The surface this nanobody covers on methylglyoxal synthase from Maridesulfovibrio salexigens consists of one face of a helix, the loop that follows it and the start of a strand. All structures and binding outcomes here were computed from modelled complexes, and none was measured.

Target sequence: MSKVKNIAVVAHDNCKKELLDFVDCNHNILSRHNLVATGTTGGLVEKMIMERVEQKADEGYEFKPVNRMKSGPLGGDQQLGAMISEGKIDVLIFFWDPMQPQPHDVDVKALLRLAVLYNIPTASNRSTAEFLISSPFFEGEFQRKETDFSSYTQRKL

Starting nanobody (VHH): QLQLVESGGGLVQAGGSMRLSCAASRNIDIRSMGWHRQAPGKQRELVAKIFDGDIYYADSVKGRFTISRDNTKNTVYLQMNSLKVEDTAVYYCAAISRYPIRLYWGQGTQVTVSS

In silico complex, binder last:
Amino acid sequence: MSKVKNIAVVAHDNCKKELLDFVDCNHNILSRHNLVATGTTGGLVEKMIMERVEQKADEGYEFKPVNRMKSGPLGGDQQLGAMISEGKIDVLIFFWDPMQPQPHDVDVKALLRLAVLYNIPTASNRSTAEFLISSPFFEGEFQRKETDFSSYTQRKL
Amino acid sequence: QLQLVESGGGLVQAGGSMRLSCAASRNIDIRSMGWHRQAPGKQRELVAKIFDGDIYYADSVKGRFTISRDNTKNTVYLQMNSLKVEDTAVYYCAAISRYPIRLYWGQGTQVTVSS
């Protein structure tokens, strides 16, 4: 049996429409997993999921509740970063806008650094997200190689 | 599981009015309640719904039908005025829960509009 994954979906304002379209196109796969989303993105994703549940009524289709965090400006990125460091996020889908300044661009870099540090599969654009979701590892059993921090945490000072 | 208990329906003359009601059997968190209908030989279509306070009506019923909801009883109502023969259908209550996000159906009630 494939393991239910925790998938973070995050988008800057100008990328929200594309993220929503990605979720909509892939709702069959994503419905089998737990979605974690920031503020307004989470609300929009839930609304779209409700419409899909209604459309697929005769198939017994159901979707897990979306775990909604605070918006990015109100600390949603920090909440997500904490989840990553605690091993609670399996995939990060974060469509960010390189052409527009954001109030918390430093928070974006901090989040992506943690994804690298903990070896979290990450998509920062639609093309990479499509490759990830079409992989047999997306729903299949996948043992993420975890970094061994023991030489650092146990070092003599 | 959740059951939707419908009441109302029956025979009415064109131009008449009818009120349908539907109550959820359990007091659980329901995000959306509404009505669909299926005429003979046609696909089931959404008539009206309330989703988190937002109201939707199909174009064919706007101005004639009014949906309302009593959240304290998880009950939805459909007031149908100025009924037309083409409104003849089986009307189904529908509800979408939150935990999990899932659609539930009522058994349906026949509404027949005679000319």

Residues are numbered sequentially along each chain, so the nanobody's numbers follow no antibody scheme. Each variant was made from the working design, meaning the best one up to that point. At first this was the starting sequence, which could not be placed on the target with confidence.

## Variant 1: I96H+S97L

These edits exchanged neighbouring residues in the binder's CDR3, isoleucine for histidine and serine for leucine. Neither original had contacts that could be trusted. The variant's complex with the target was predicted to be just as poor as the starting one. There was still no reliable pose to interpret, and the edits were dropped.

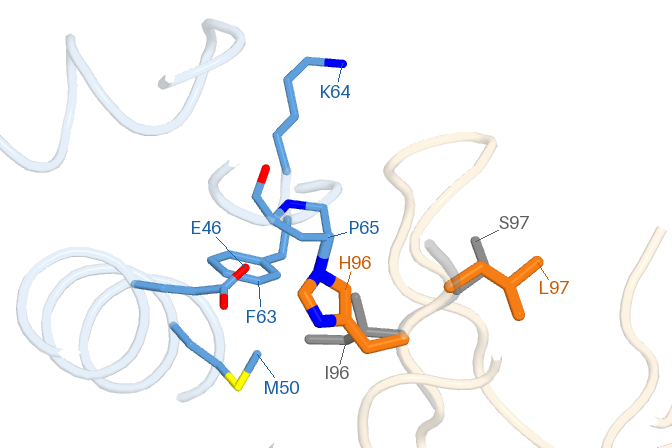
I96H+S97L near target E46, M50 and F63 to P65, with the old binder laid onto the new pose, old side chains in gray, new ones in orange and target residues in blue. In every panel, a dashed line is a polar contact in that particular model; the text follows the consensus of the predictions, so the two can differ.

## Variant 2: R31W+I101Y

Large aromatics replaced the binder's R31 in CDR1 and I101 in CDR3, whose partners were unknown at this stage. The predicted outcome for engagement of the target was no change. The added aromatic surface gave no dependable binding mode, so the starting design stayed.

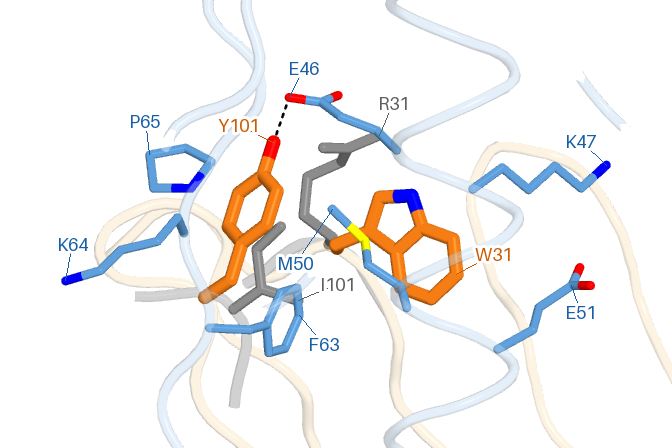
R31W+I101Y, shown with target residues including E46, K47, M50, F63 and P65.

## Variant 3: F51E

The binder's F51 in CDR2, also without assignable contacts, became a negatively charged glutamate. In summary, the prediction for F51E was a neutral change. Placement remained uncertain, so this said little about charge at that position, and the edit was not kept.

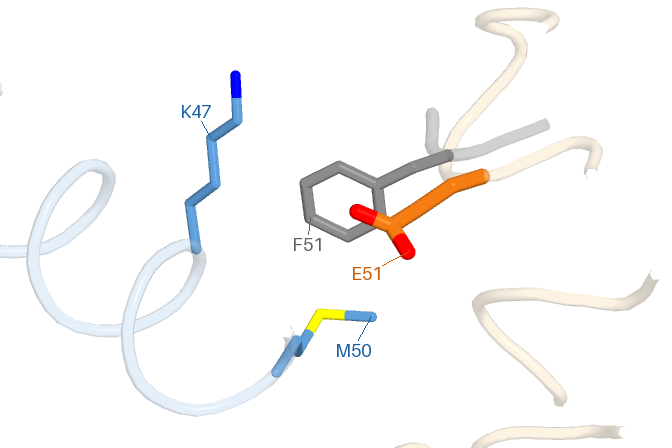
F51E, shown with target K47 and M50.

## Variant 4: F51Y

The same unplaced phenylalanine became tyrosine, which keeps the ring and adds a hydroxyl. Think of F51Y here as a neutral edit for predicted binding. This variant had no credible pose either, and the starting sequence remained the working design.

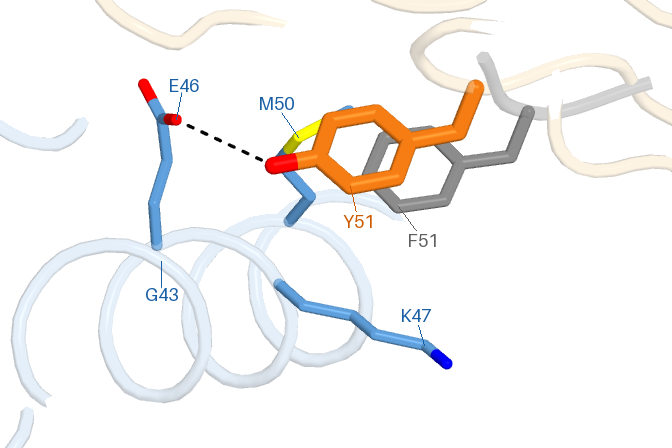
F51Y, shown with target G43, E46, K47 and M50.

## Variant 5: L103F

The change was leucine to phenylalanine at binder position 103 in CDR3, where no contacts had yet been established. The predicted hold on the target became far tighter.

A confident pose appeared, with F103 lying against V53, E54 and A57 of the target helix. Valine, alanine and the hydrocarbon part of a glutamate offer a small nonpolar patch, and the ring plausibly covered it well enough to settle the binder in one orientation. L103F was carried forward.

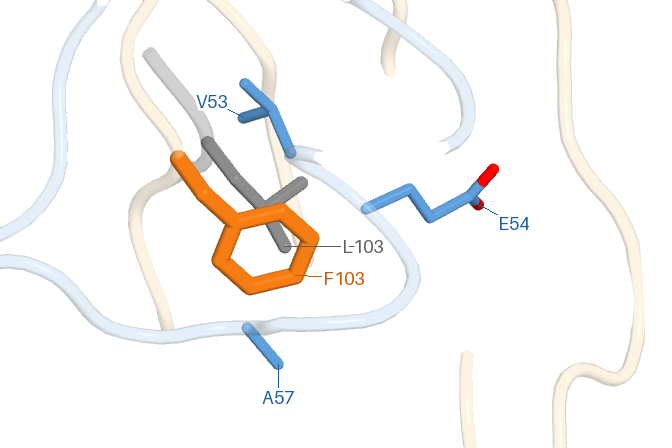
L103F beside target V53, E54 and A57.

## Variant 6: F103V

A smaller, branched valine replaced the new F103, which touched target V53, E54 and A57. With F103V, the modelled association seemed to hold.

V103 kept target V53 and E54 but no longer reached A57. Elsewhere, binder H36 gained packing and a hydrogen bond with target E54, while binder K49 and W105 lost their contacts with target E54 and E59, respectively. Binder R31 also came near the like-charged target R68. These shifts may have balanced out, and a ring was apparently not essential here. The working design kept F103.

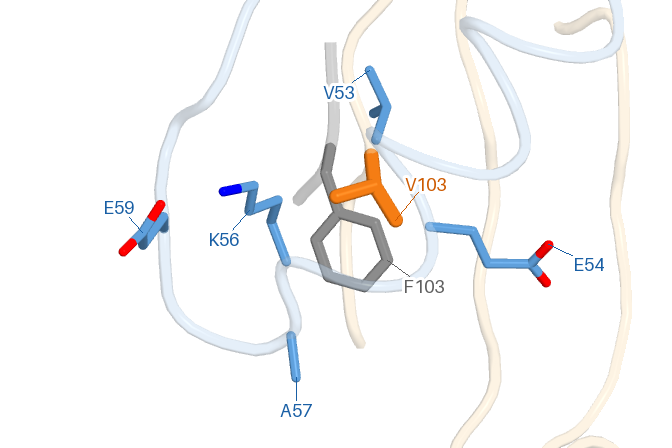
F103V beside target V53, E54, K56, A57 and E59.

## Variant 7: I96D+I101Y

Two CDR3 isoleucines were replaced together. Binder I96 had rested on target M50, V53 and E54. Binder I101 had touched target E46, I49, M50, V53, F63 and P65, and its backbone was hydrogen bonded to that of F63. This variant was predicted to bind far less tightly than the working design.

The binder could no longer be placed reliably. Aspartate would bring a charge against nonpolar residues and near target E54, while tyrosine might be too bulky for the space between the target's helix and loop. Either or both could have caused the loss, and both were discarded.

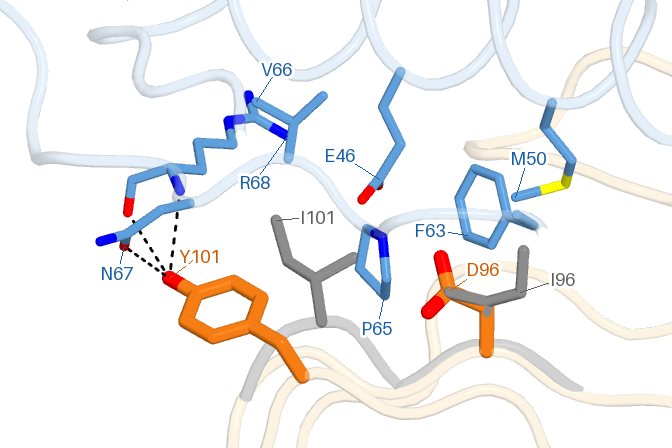
I96D+I101Y, with the old binder laid onto the new pose, near target E46, M50, F63 and P65 to R68.

## Variant 8: F51Y+Y99N

Binder F51, which now lay against target M50, became tyrosine, and Y99 in CDR3, which rested on target P65, became asparagine. The computed outcome for engagement was an improvement.

Y51 only grazed target M50, N99 still met target P65, and binder W105 lost its packing against target E59. These contacts do not explain the gain, and this variant alone could not assign it to either edit. Both joined L103F in the working design.

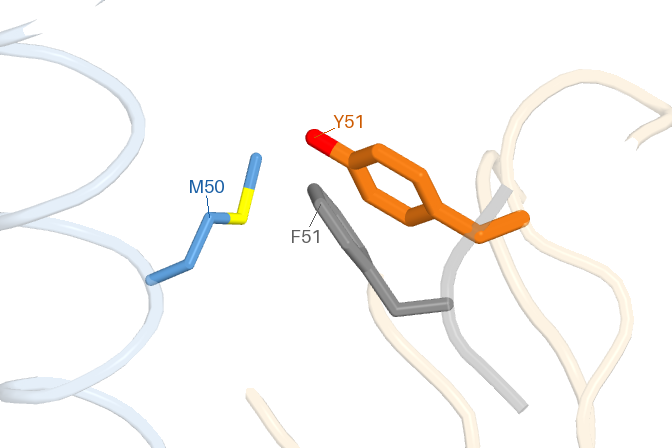
The F51Y edit beside target M50.

## Variant 9: R31L+I96V

Leucine replaced binder R31, which had formed a salt bridge with target E46 and touched M50, but also sat close to the target's positive R68. Alongside it, binder I96, then touching only target M50, was shortened to valine. The prediction for the pair, in short, was a large improvement.

L31 packed against target E46 and M50, and V96 stayed on M50. Target E46 found new polar partners in a salt bridge with binder R98 and a hydrogen bond with binder Y51, which also gained packing against target K47. Binder I101 gave up its contact with target M50. One plausible reading is that leucine removed a repulsion while other residues took over satisfying the glutamate, although the share due to I96V was not isolated. Both edits were carried forward.

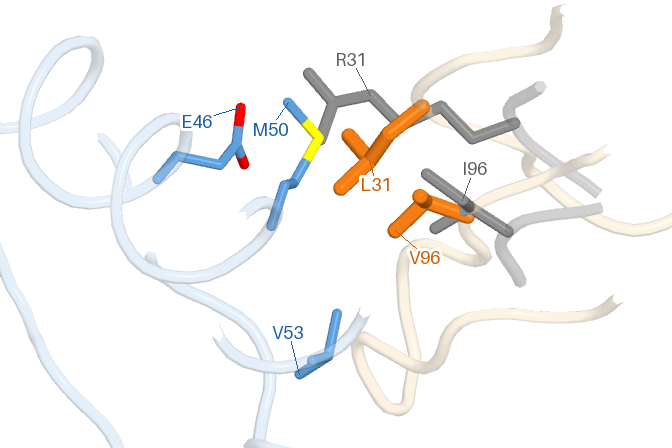
R31L+I96V beside target E46, M50 and V53.

## Variant 10: P100K

Binder P100 in CDR3, which leaned on E62 in the target loop, became lysine. Think of P100K as a downgrade to predicted binding.

K100 kept that packing and added a salt bridge with target E62. Binder I101 regained target M50, but binder N99 lost target P65. Proline restricts the backbone and may have held CDR3 in a shape worth more than a surface charge pair. P100 stayed.

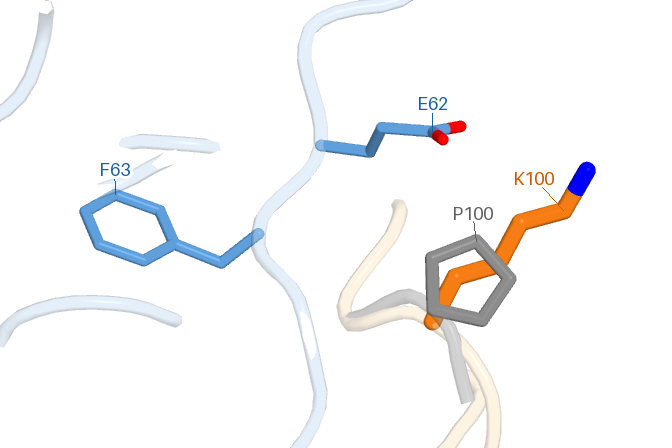
P100K beside target E62 and F63.

## Variant 11: F103L

This edit restored the original leucine in place of binder F103, which covered target V53, E54 and A57. The effect on the binder's modelled hold was to loosen it.

L103 touched target E54 and A57 but missed V53. Binder I101 also lost target V53, and binder R102 lost target G60. New contacts, including a salt bridge from binder K49 to target E54 and a hydrogen bond from binder Y56 to target K47, did not compensate. Since the tolerated valine had kept target V53, covering that residue may matter more than sheer size. F103 was retained.

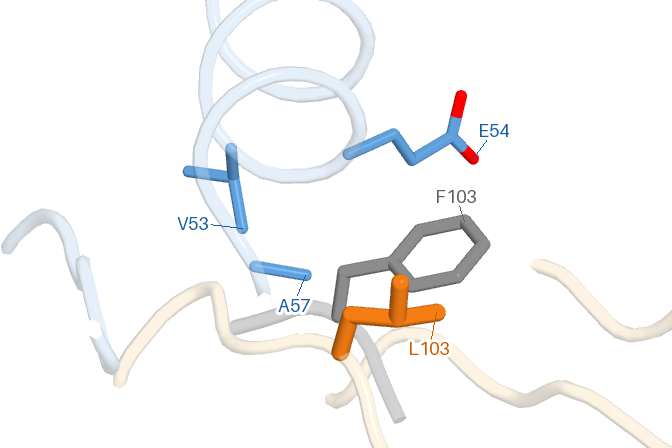
F103L beside target V53, E54 and A57.

## Variant 12: N99Y

Binder N99, in contact with target P65, went back to tyrosine. With N99Y, the predicted association seemed about the same.

Y99 also rested on target P65, and binder Y51 gained a hydrogen bond to target R68. This neutral reversal suggests that F51Y supplied the gain in variant 8, though the background had since changed. If so, its lack of effect in variant 4 may have reflected the absence of a settled pose. The working design kept N99.

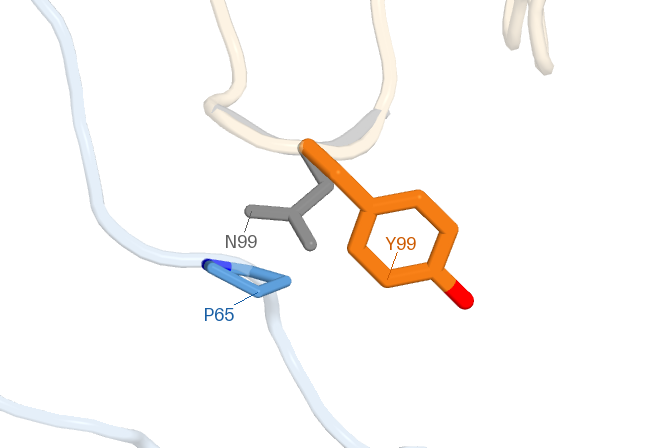
N99Y beside target P65.

## Variant 13: N99T

A small, branched threonine took the place of binder N99 against target P65. The resulting complex was predicted to hold about as tightly as that of the working design.

T99 preserved the contact, while binder Y51 gained hydrogen bonds to target R68 and the backbone of target G43. Asparagine, tyrosine and threonine fared alike, so this position appeared to demand little of its side chain. The edit was not adopted.

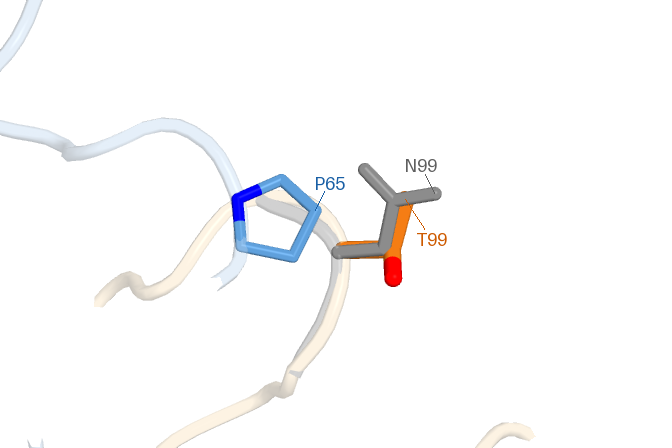
N99T beside target P65.

## Variant 14: R102K+F103I

Lysine replaced binder R102, which touched target G60 and E62 and formed a salt bridge with the latter. Isoleucine replaced F103 on target V53, E54 and A57. The expected outcome for engagement was a loss.

K102 still touched target E62 but lost the salt bridge and the G60 contact. I103 kept the ring's partners, although binder I101 slipped off target V53. Binder K49 and Y56 gained contacts with target E54 and K47, respectively. Arginine's longer reach and broader charged group may suit the target loop better, but the two edits were not separated. Neither was kept.

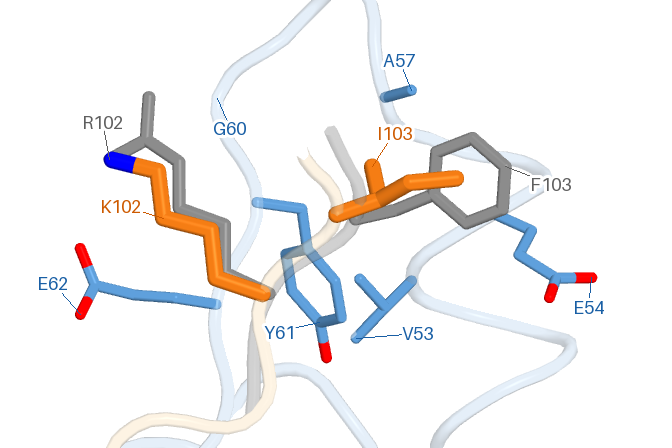
R102K+F103I beside target V53, E54, A57 and G60 to E62.

## Variant 15: S32I

Binder S32, a small CDR1 residue touching target M50, became isoleucine. The summary for S32I was a predicted setback.

I32 still met target M50, but binder L31 lost it and binder Y51 lost its packing on target K47. A hydrophobic group beside methionine is chemically reasonable, yet the extra bulk probably displaced neighbours that were already well seated. S32 stayed.

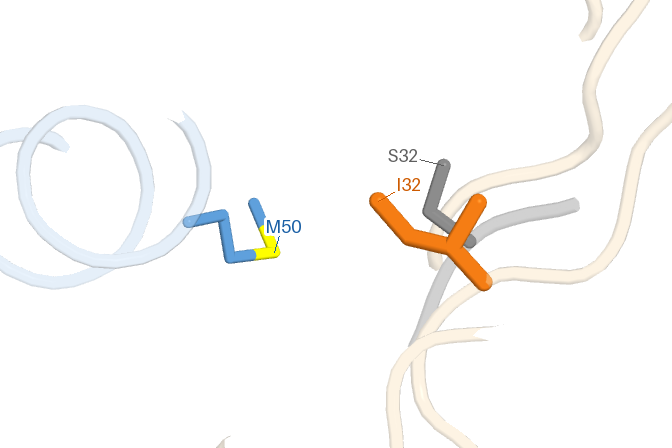
S32I beside target M50.

## Variant 16: S32P+F103I

Proline replaced binder S32 next to target M50, and isoleucine replaced F103 on target V53, E54 and A57. Think of this pair as a large downgrade to computed binding.

P32 stayed on target M50, but binder L31 lost both target E46 and M50, and binder Y51 lost its hydrogen bond to E46. I103 missed target V53, while binder K49 and V96 gained contacts with target E54. Proline may have distorted CDR1, compounded by poorer coverage of the helix at position 103, though neither edit was tried alone. Both were dropped.

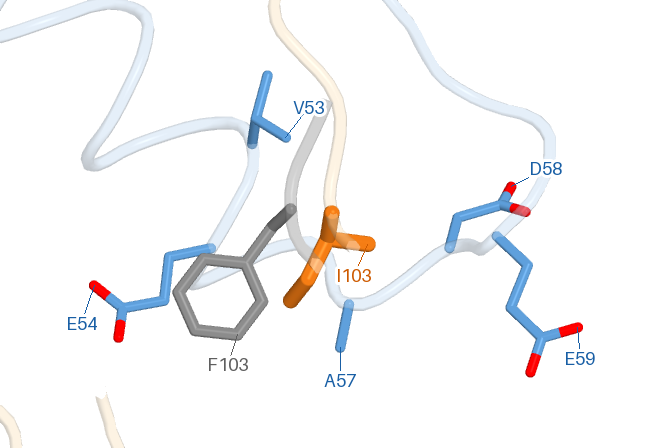
The F103I edit beside target V53, E54 and A57 to E59.

## What this target wants from a binder

The best design overall was variant 9, carrying R31L+F51Y+I96V+Y99N+L103F. It had a confidently modelled interface and was predicted to bind far better than the start.

Final sequence: QLQLVESGGGLVQAGGSMRLSCAASRNIDILSMGWHRQAPGKQRELVAKIYDGDIYYADSVKGRFTISRDNTKNTVYLQMNSLKVEDTAVYYCAAVSRNPIRFYWGQGTQVTVSS

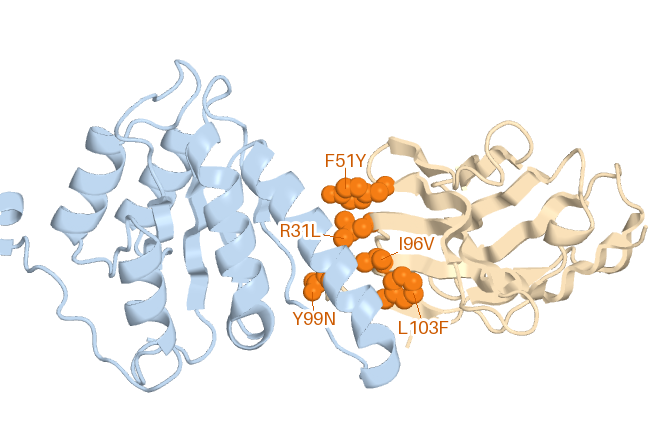
The whole final complex, with the target in pale blue, the binder in pale orange and side chains that differ from the start as orange spheres.

The predictions favored nonpolar coverage of the target helix. Binder F103 covered target V53, E54 and A57, with valine a comparable option in an earlier background. Binder I101 spanned target I49, V53, F63 and P65 and made a backbone hydrogen bond to F63. Around target M50, the preferred binder combination was aliphatic L31 and V96, a small S32 and aromatic Y51.

Polar partners met the target's glutamates: binder Y51 and R98 at E46, framework H36 at E54, and R102 at E62. Proline was preferred to lysine at binder position 100, whereas position 99 accepted every side chain tried.

The predictions argued against leucine at binder position 103 and bulk at 32, and against the pairs I96D+I101Y, R102K+F103I and S32P+F103I. Several losing variants gained a salt bridge while giving up packing, so the favored course was to preserve the fit around target M50, V53 and P65 before adding charge pairs.